How can an antibody grip a surface where acidic and basic side chains crowd around small hydrophobic patches and exposed strand backbone? That is the problem posed by ribosomal protein uL24 from a Verrucomicrobiota bacterium. All structures and binding outcomes here are computed predictions, not measurements.

Target: MTKFHVHKGDEVEVITGANRGRKGKILEIKGNSRRVLIEGVNMIKRHVRPTQDNPKGGVVEREGTIHVSNVRLISRPAAGKRDGKKAKDKPAKGKK

Starting antibody Fv: VH: QVQLVQSGAEVKKPGASVKVSCKASGYTFTDYHLNWVRQATGQGLEWMGGMSPKYGLPGYAQKFQGRVTMTTNTAISTAYMELSSLRSEDTAVYYCVRMPTASLIPLDQDYNDPWGQGTLVTVSS VL: QSVLTQPPSASGTPGQRVTISCSGSSSNIGSNYVSWYQQLPGTAPKLLIYSNNRRASGVPDRFSGSKSGTSASLAIGGLQSEDEADYYCAALPSLFTGSNVFGGGTRLTVL

A model of the two together, with the target as the first chain:
């Protein structure tokens, strides 16, 4: 099993290539190809399905994949406190 | 036609929680992020956070971190925003909205995104 | 508060061209797209301009948007009485945005 230095929900920075310096949250990790989707990074054109408001559809930009070796971790969300681990600690007061 | 229909007005006491729903129709629910924006009387628009139904990931404005939870039920194309530890300054109209985001940048001229009708939440002491 | 700065008010007479500015930084307007929203009195906001300069469906040609550097501008030509509203610029929200993406709003009065 291949372990990656980043996980879904992590904030990362792209360290090389055309997207160098861009930051975002990891949306998905594609383990088989060792690639990730990062919100707002590596935007590529895509056709969106028609809707009643826009019956001919449209063209948008959405994320393309980036190889996992090209990103570094900036921060990992505390999942209570840590990434996907022990989450016994709740907000202390329970109010507010 | 694309529609966002929100649950009705709520009156709450300080310290309580409120959960506002937003039912979407007329588009593929998982193709777009859904955002929550509030507006107190006579004040500007305040972005609270957004949610990716496709990936099950929320993102919250720092001001609301720890008090807000945004979820979806994709089977019924419905988003929820729950705000806890309510205070009188949380009295506002709460909107759900599909808007251009970092994950979806519209590039053609026939694009439009509606807002929900708004849900008034009144927090009275 | 807001990362985007707008004048709190603007005014014009029917037929005039008015502009509403929106100042940001390299991390928002400087690196990404700007949207504009119109809020008529007593109504929900609606999308007016997206992707810096594209009009939403049904928006008249007299509305136009532009972006230069870290600033954006909404222009309204041929001002009409129904244009009296609040106008908000917005940065693109993201799942890690920490601040309010909306400008403070500009109240446009048609004299």
């Amino acid at each position: 099993m291949t372990k990656f230095h980043v996980h879904k929900g992590d904030e990362v920075e792209v360290i090389t290539g055309a997207n160098r310096g861009r930051k975002g949250k990891i949306l998905e990790i594609k383990g088989n190809s060792r690639r990730v989707l990062i919100e707002g990074v590596n935007m590529i054109k895509r056709h969106v399905r028609p809707t009643q408001d826009n019956p001919k559809g449209g063209v948008v930009e959405r994320e393309g994949t980036i190889h996992v070796s090209n990103v570094r971790l900036i921060s990992r969300p505390a999942a209570g406190k840590r990434d996907g681990k022990k989450a016994k600690d709740k907000p202390a007061k329970g109010k507010k | 036609q694309v529609q966002l229909v929100q649950s009705g007005a709520e009156v709450k006491k300080p310290g309580a929680s409120v959960k506002v729903s937003c039912k979407a129709s007329g588009y593929t629910f998982t193709d777009y992020h859904l955002n929550w924006v509030r507006q107190a009387t006579g004040q500007g628009l305040e972005w609270m956070g957004g949610m990716s139904p496709k990936y099950g990931l929320p993102g919250y404005a720092q001001k609301f971190q720890g008090r807000v939870t945004m979820t979806t039920n994709t089977a019924i194309s419905t988003a929820y925003m729950e705000l806890s530890s309510l205070r009188s300054e949380d009295t506002a109209v709460y909107y759900c909205v599909r808007m251009p985001t970092a994950s979806l940048i519209p590039l053609d001229q026939d694009y439009n995104d509606p807002w929900g009708q708004g849900t008034l939440v009144t927090v009275s002491s | 508060q807001s990362v985007l700065t707008q004048p709190p008010s603007a005014s014009g007479t029917p037929g005039q061209r008015v502009t509403i500015s929106c100042s940001g930084s390299s991390s928002n307007i400087g690196s990404n797209y700007v949207s504009w929203y119109q809020q008529l009195p007593g109504t929900a906001p609606k999308l007016l301009i997206y992707s810096n300069n594209r009009r939403a469906s049904g928006v008249p040609d007299r509305f136009s948007g532009s972006k230069s550097g870290t600033s954006a501008s909404l222009a309204i030509g041929g001002l009409q009485s129904e244009d009296e509203a609040d106008y908000y610029c917005a940065a693109l929200p993201s799942l890690f945005t920490g601040s309010n993406v909306f400008g403070g709003g500009t109240r446009l009065t048609v004299l």

Numbering runs sequentially along each chain. Antibody residues are marked heavy or light; unmarked residues are the target's. The starting antibody is the first working design.

## Trial 1

Problem: What follows from heavy Y to F at position 27, Y to L at 55 and L to I at 57?

Solution: The modelled interface deteriorates, with no reliable placement. Originally heavy Y55 rests against L27 and E28, and heavy L57 against K8 and L27. Reshaping both may loosen that patch.

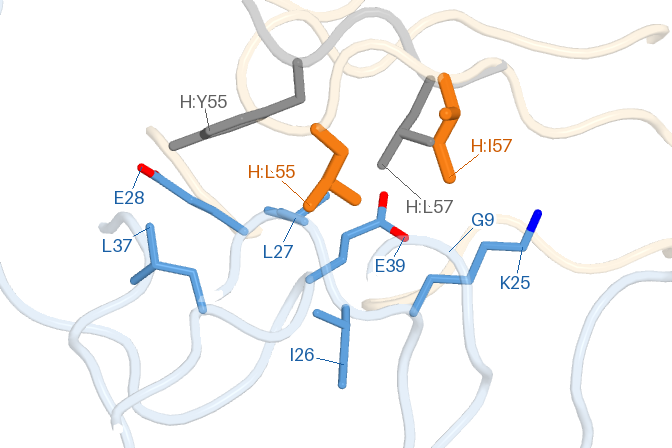
Heavy L55 and I57, overlaid on the earlier pose near L27 and E28, with old side chains gray, new ones orange and target residues blue. These views use one predicted model apiece and draw its polar contacts as dashes; a bond that most other predictions lack is treated as absent in the text.

## Trial 2

Problem: What about heavy Y to F at position 27 with Y to E at 55?

Solution: The predicted loss is large, and the pose uncertain. Glutamate replaces a ring beside L27 and acidic E28, plausibly trading packing for repulsion.

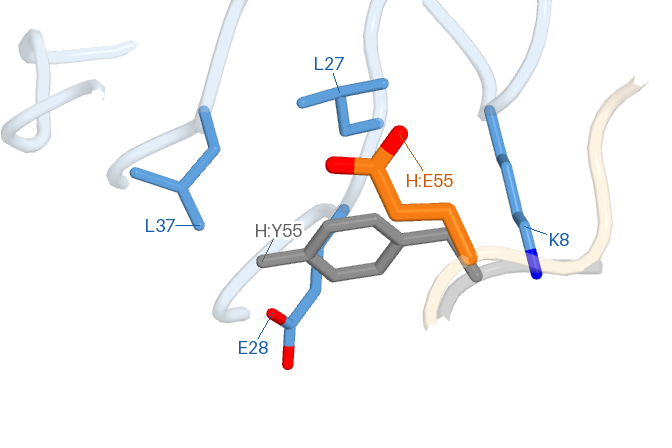
Heavy E55, overlaid on the earlier pose near L27 and E28.

## Trial 3

Problem: How does heavy Y to M at position 55 fare with light Y to L at 33 and L to T at 95?

Solution: The set is computed to be very unfavorable and docks unreliably. It removes the heavy Y55 ring and shortens light L95, which lay against K25 and E39; either could matter.

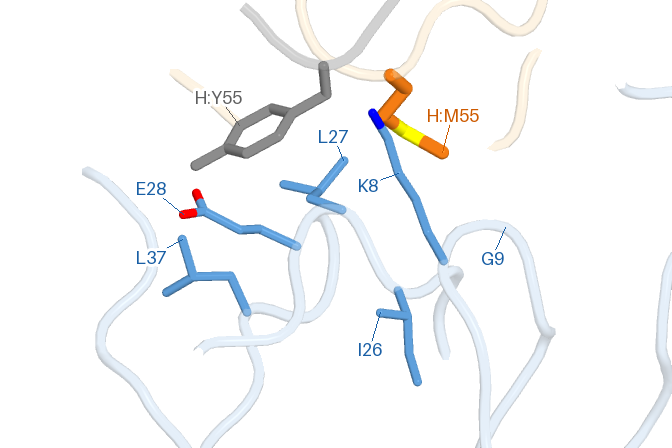
Heavy M55 near K8, L27 and E28.

## Trial 4

Problem: What comes of heavy H to Y at position 33 and light R to N at 54?

Solution: A predicted gain makes this the working design. Histidine only grazed E39, whereas the longer tyrosine packs against it and hydrogen-bonds, a likely benefit. Light position 54 stays out of steady contact. The pose shifts, costing light L95 its backbone bond to K25.

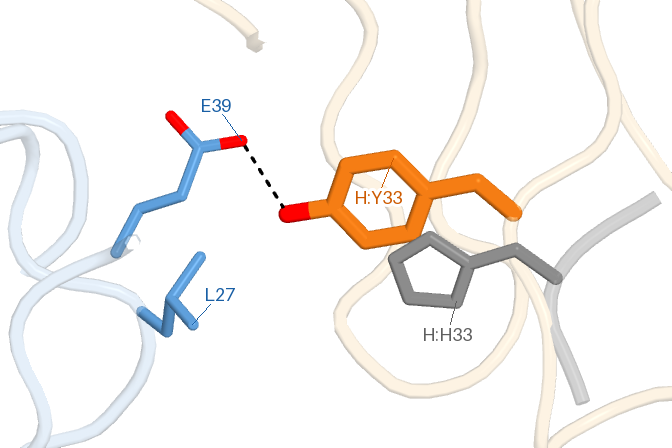
Heavy Y33 near L27 and E39.

## Trial 5

Problem: What happens with heavy Y to H at position 33, L to N at 104 and D to G at 108?

Solution: The modelled interface deteriorates. Position 33 releases E39, and position 108 loses its bond to the V59 backbone. Heavy N104 hydrogen-bonds to R62 but gives up leucine's packing on V60 and R62, apparently too little compensation overall.

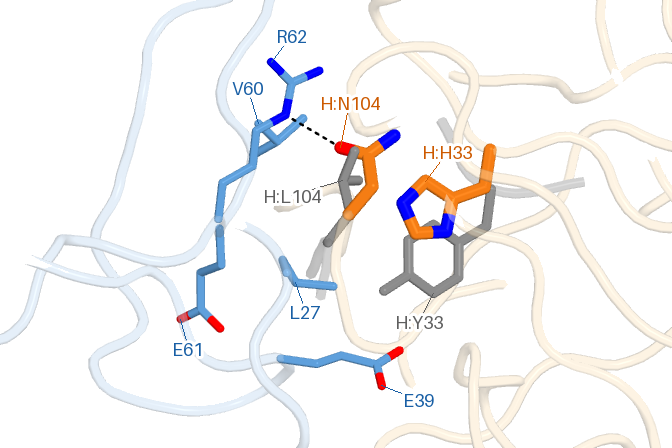
Heavy N104 and H33 with E39, V60 and R62.

## Trial 6

Problem: How do heavy L to E at position 57 and light L to F at 95 fare?

Solution: A large loss is predicted, with no dependable pose. Both leucines provided packing. Charge may be unwelcome against L27, or a ring too bulky beside K25 and E39.

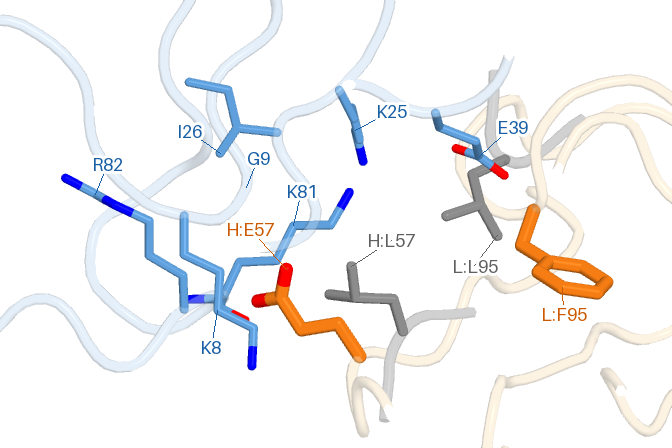
Heavy E57 and light F95 with K8, K25 and E39.

## Trial 7

Problem: What about heavy D to N at position 31 and L to K at 57?

Solution: The modelled interface deteriorates sharply, and placement becomes uncertain. Lysine replaces leucine's packing on K8 and L27 with positive charge in a lysine-rich area, a plausible penalty.

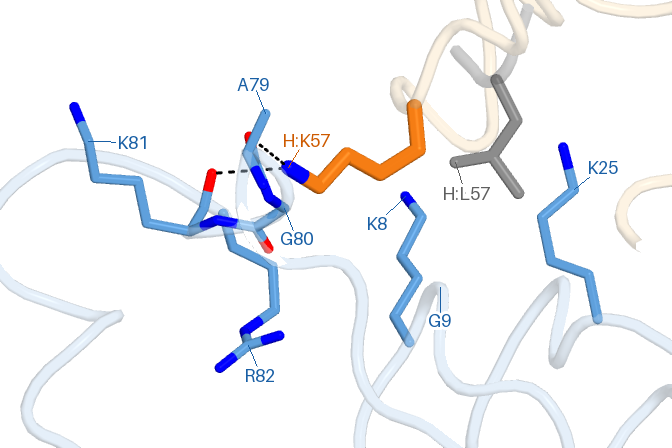
Heavy K57 near K8 and K25.

## Trial 8

Problem: What follows from heavy P to T at position 58 and D to E at 110?

Solution: The pair is computed to be favorable and joins the working design. Aspartate had been only brushing K56; the longer glutamate forms a salt bridge. Position 58 still grazes K25. The pose also shifts and heavy Y55 hydrogen-bonds to E28, so credit is uncertain.

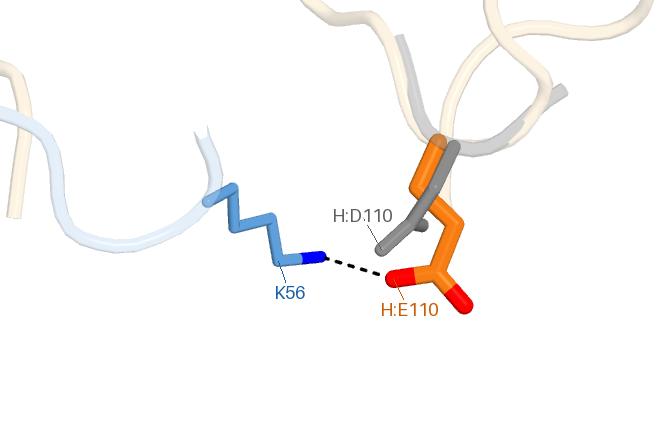
Heavy E110 with K56.

## Trial 9

Problem: What results from heavy A to P at position 102 and light G to R at 98?

Solution: Predicted binding is essentially unchanged, so the working design stays. In a shifted pose, proline only skims E39, where alanine packed. Light R98 brings like charge near K25, perhaps masking a benefit elsewhere.

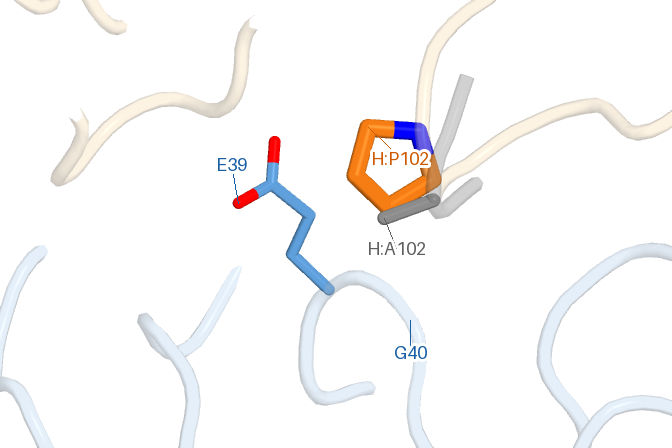
Heavy P102 near E39 and G40.

## Trial 10

Problem: How do heavy G to T at position 26, heavy L to F at 57 and light Y to F at 33 fare?

Solution: The result is a predicted loss. Yet heavy T26 gains a backbone bond with D53, heavy F57 adds G9 and K25 to its packing, and light position 33 still grazes E61. The contacts do not explain the decline.

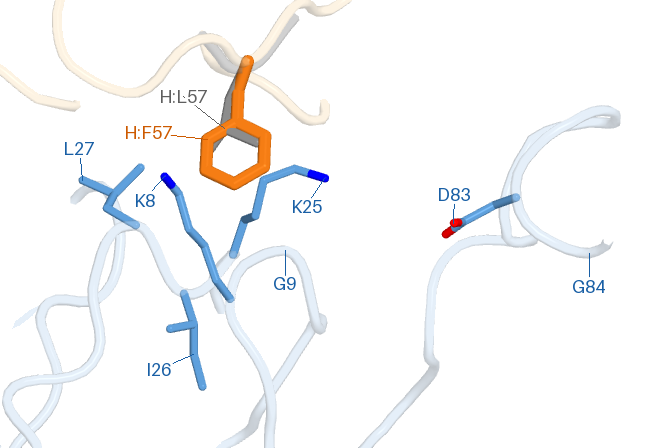
Heavy F57 near K8, G9, K25 and L27.

## Trial 11

Problem: What about heavy A to P at position 102, heavy D to S at 113 and light T to N at 97?

Solution: The modelled interface improves, and all three mutations carry forward. Proline keeps alanine's packing on E39; the other two make no steady contact. Light S94 gains a hydrogen bond to E39 and heavy I105 packs on E61 rather than M43, though heavy Y55 loses its E28 bond. Altered loop shape may be responsible.

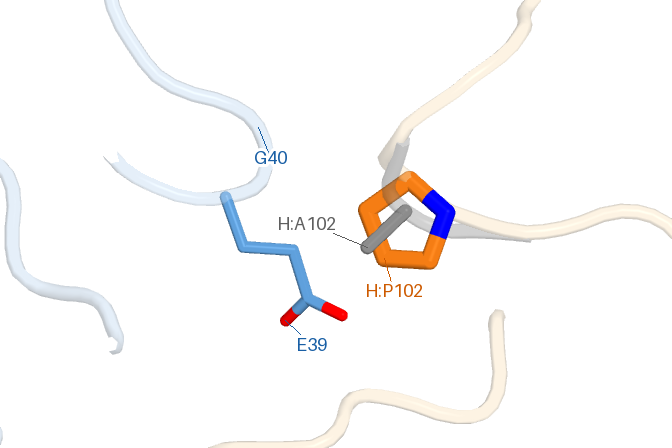
Heavy P102 beside E39 and G40.

## Trial 12

Problem: What comes of heavy Y to F at position 27 and I to F at 105?

Solution: These mutations are computed to be unfavorable. Heavy F27 gains packing on D53, but heavy F105 keeps only its backbone bond with E61, losing isoleucine's packing. The pose shifts and heavy D108 loses its backbone pairing with V59, though it still hydrogen-bonds there. The ring at 105 may fit poorly.

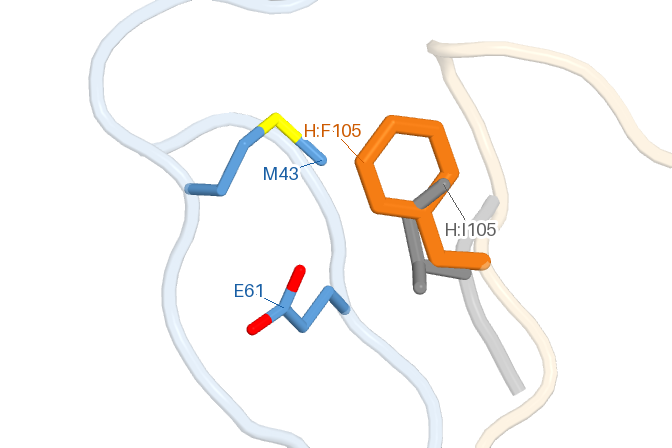
Heavy F105 near M43 and E61.

## Trial 13

Problem: What happens with heavy L to V at position 57 and L to F at 104?

Solution: The modelled interface holds level, and neither is kept. Valine still packs on K8 and L27, adding K25, while phenylalanine covers V60 and R62 as leucine did. Both sites seem to tolerate these hydrophobic swaps.

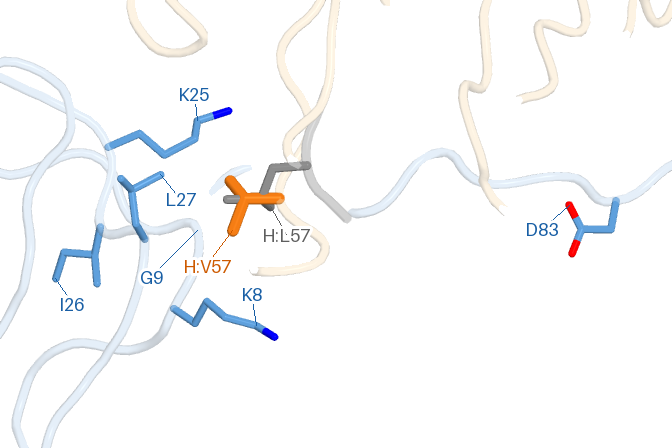
Heavy V57 near K8, K25 and L27.

## Trial 14

Problem: What follows from heavy Y to L at position 33, M to E at 51 and I to D at 105?

Solution: The predicted loss is large, leaving no trustworthy pose. Leucine cannot repeat tyrosine's bond to E39, and aspartate puts negative charge where isoleucine lay against E61. Position 51 had no steady contact, but charge there could disturb the antibody itself.

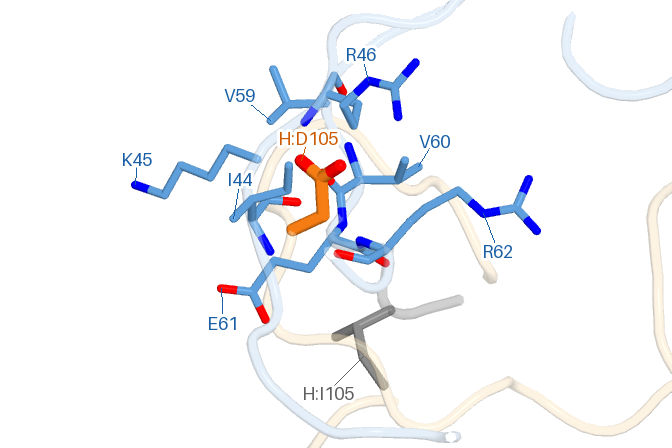
Heavy D105, overlaid on the earlier pose near V60, E61 and R62.

## Trial 15

Problem: How do heavy L to Q at position 104 and D to N at 108 fare?

Solution: Neither gain nor loss is predicted, so the working design stands. Heavy N108 preserves the backbone bond and packing with V59, suggesting that charge is dispensable here. Heavy Q104 lets go of V60 and R62, perhaps offset by new packing of heavy I105 on M43 and light Y33 on E61.

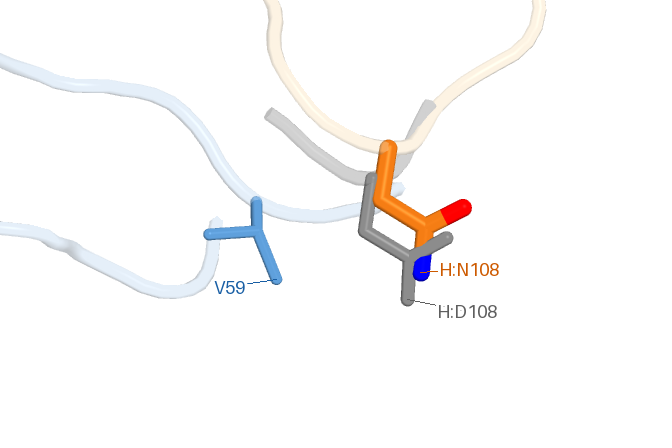
Heavy N108 with V59.

## Trial 16

Problem: What about heavy Y to N at position 33 and Q to H at 109?

Solution: The pair is computed to be about neutral and is not adopted. Asparagine loses tyrosine's hold on E39. Histidine keeps glutamine's bond and packing with N54 and extends onto G57 and G58, possibly compensating.

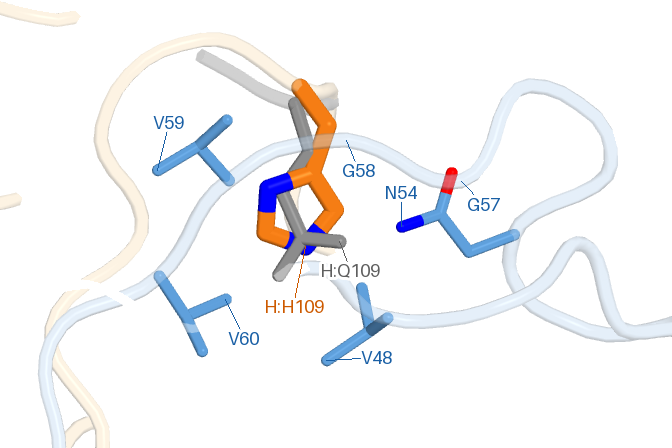
Heavy H109 near N54, G57 and G58.

## Trial 17

Problem: What results from heavy Y to Q at position 32 and S to Y at 103?

Solution: The modelled interface deteriorates greatly. Position 32 loses only a faint touch on D53, but position 103 loses serine's hydrogen bond to E63. The pose shifts, and neighboring residues stop packing on E39, E61 and R62, suggesting that tyrosine is too bulky here.

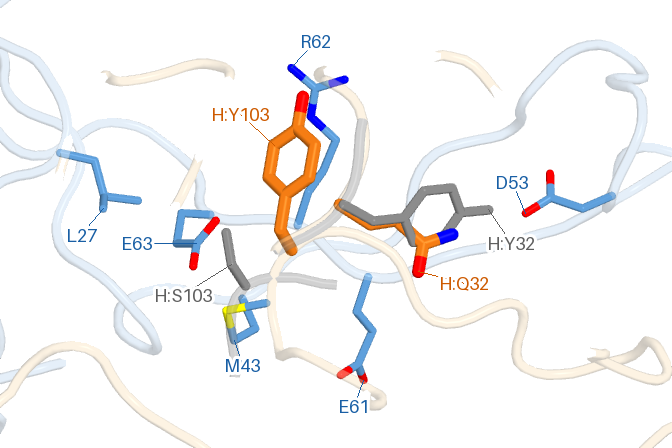
Heavy Y103 and Q32 with D53, E61, R62 and E63.

## What the target wants

The best design comes from trial 11, combining its mutations with those of trials 4 and 8. Its predicted binding is far better than the start's, with moderate confidence in the interface.

Final design: VH: QVQLVQSGAEVKKPGASVKVSCKASGYTFTDYYLNWVRQATGQGLEWMGGMSPKYGLTGYAQKFQGRVTMTTNTAISTAYMELSSLRSEDTAVYYCVRMPTPSLIPLDQEYNSPWGQGTLVTVSS VL: QSVLTQPPSASGTPGQRVTISCSGSSSNIGSNYVSWYQQLPGTAPKLLIYSNNNRASGVPDRFSGSKSGTSASLAIGGLQSEDEADYYCAALPSLFNGSNVFGGGTRLTVL

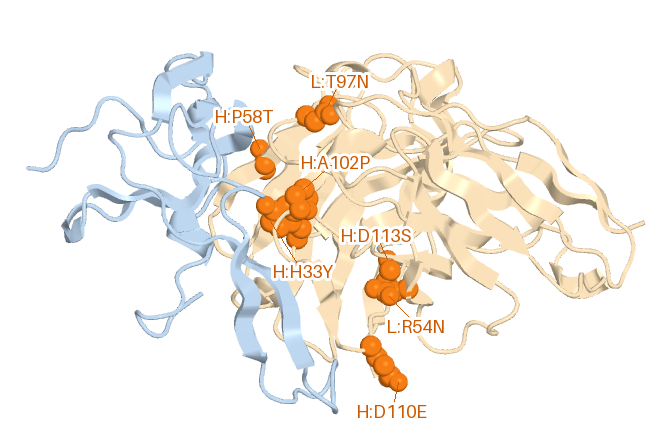
The final complex, target pale blue and antibody pale orange, with mutated side chains as orange spheres.

The predictions favor a heavy CDR3 that pairs its backbone with V59 and E61 through positions 105, 107 and 108. Around that pairing, they favor isoleucine at 105, leucine at 107, a small hydroxyl at 103 for E63, and a polar side chain at 109 for N54. Heavy 104 appears more forgiving. Heavy E110 belongs to a favorable pair, but its K56 salt bridge is absent from the final model.

At L27, the predictions favor heavy Y55 and a modest aliphatic side chain at heavy 57. E39 is met by heavy Y33 and P102 and light S94 and L95, although the tyrosine appears replaceable when heavy H109 is present.

Judging from mutations tested only in combination, the things to avoid are replacing heavy Y55, charge at heavy 57 or 105, and bulky rings at heavy 57, 103 or 105 and light 95.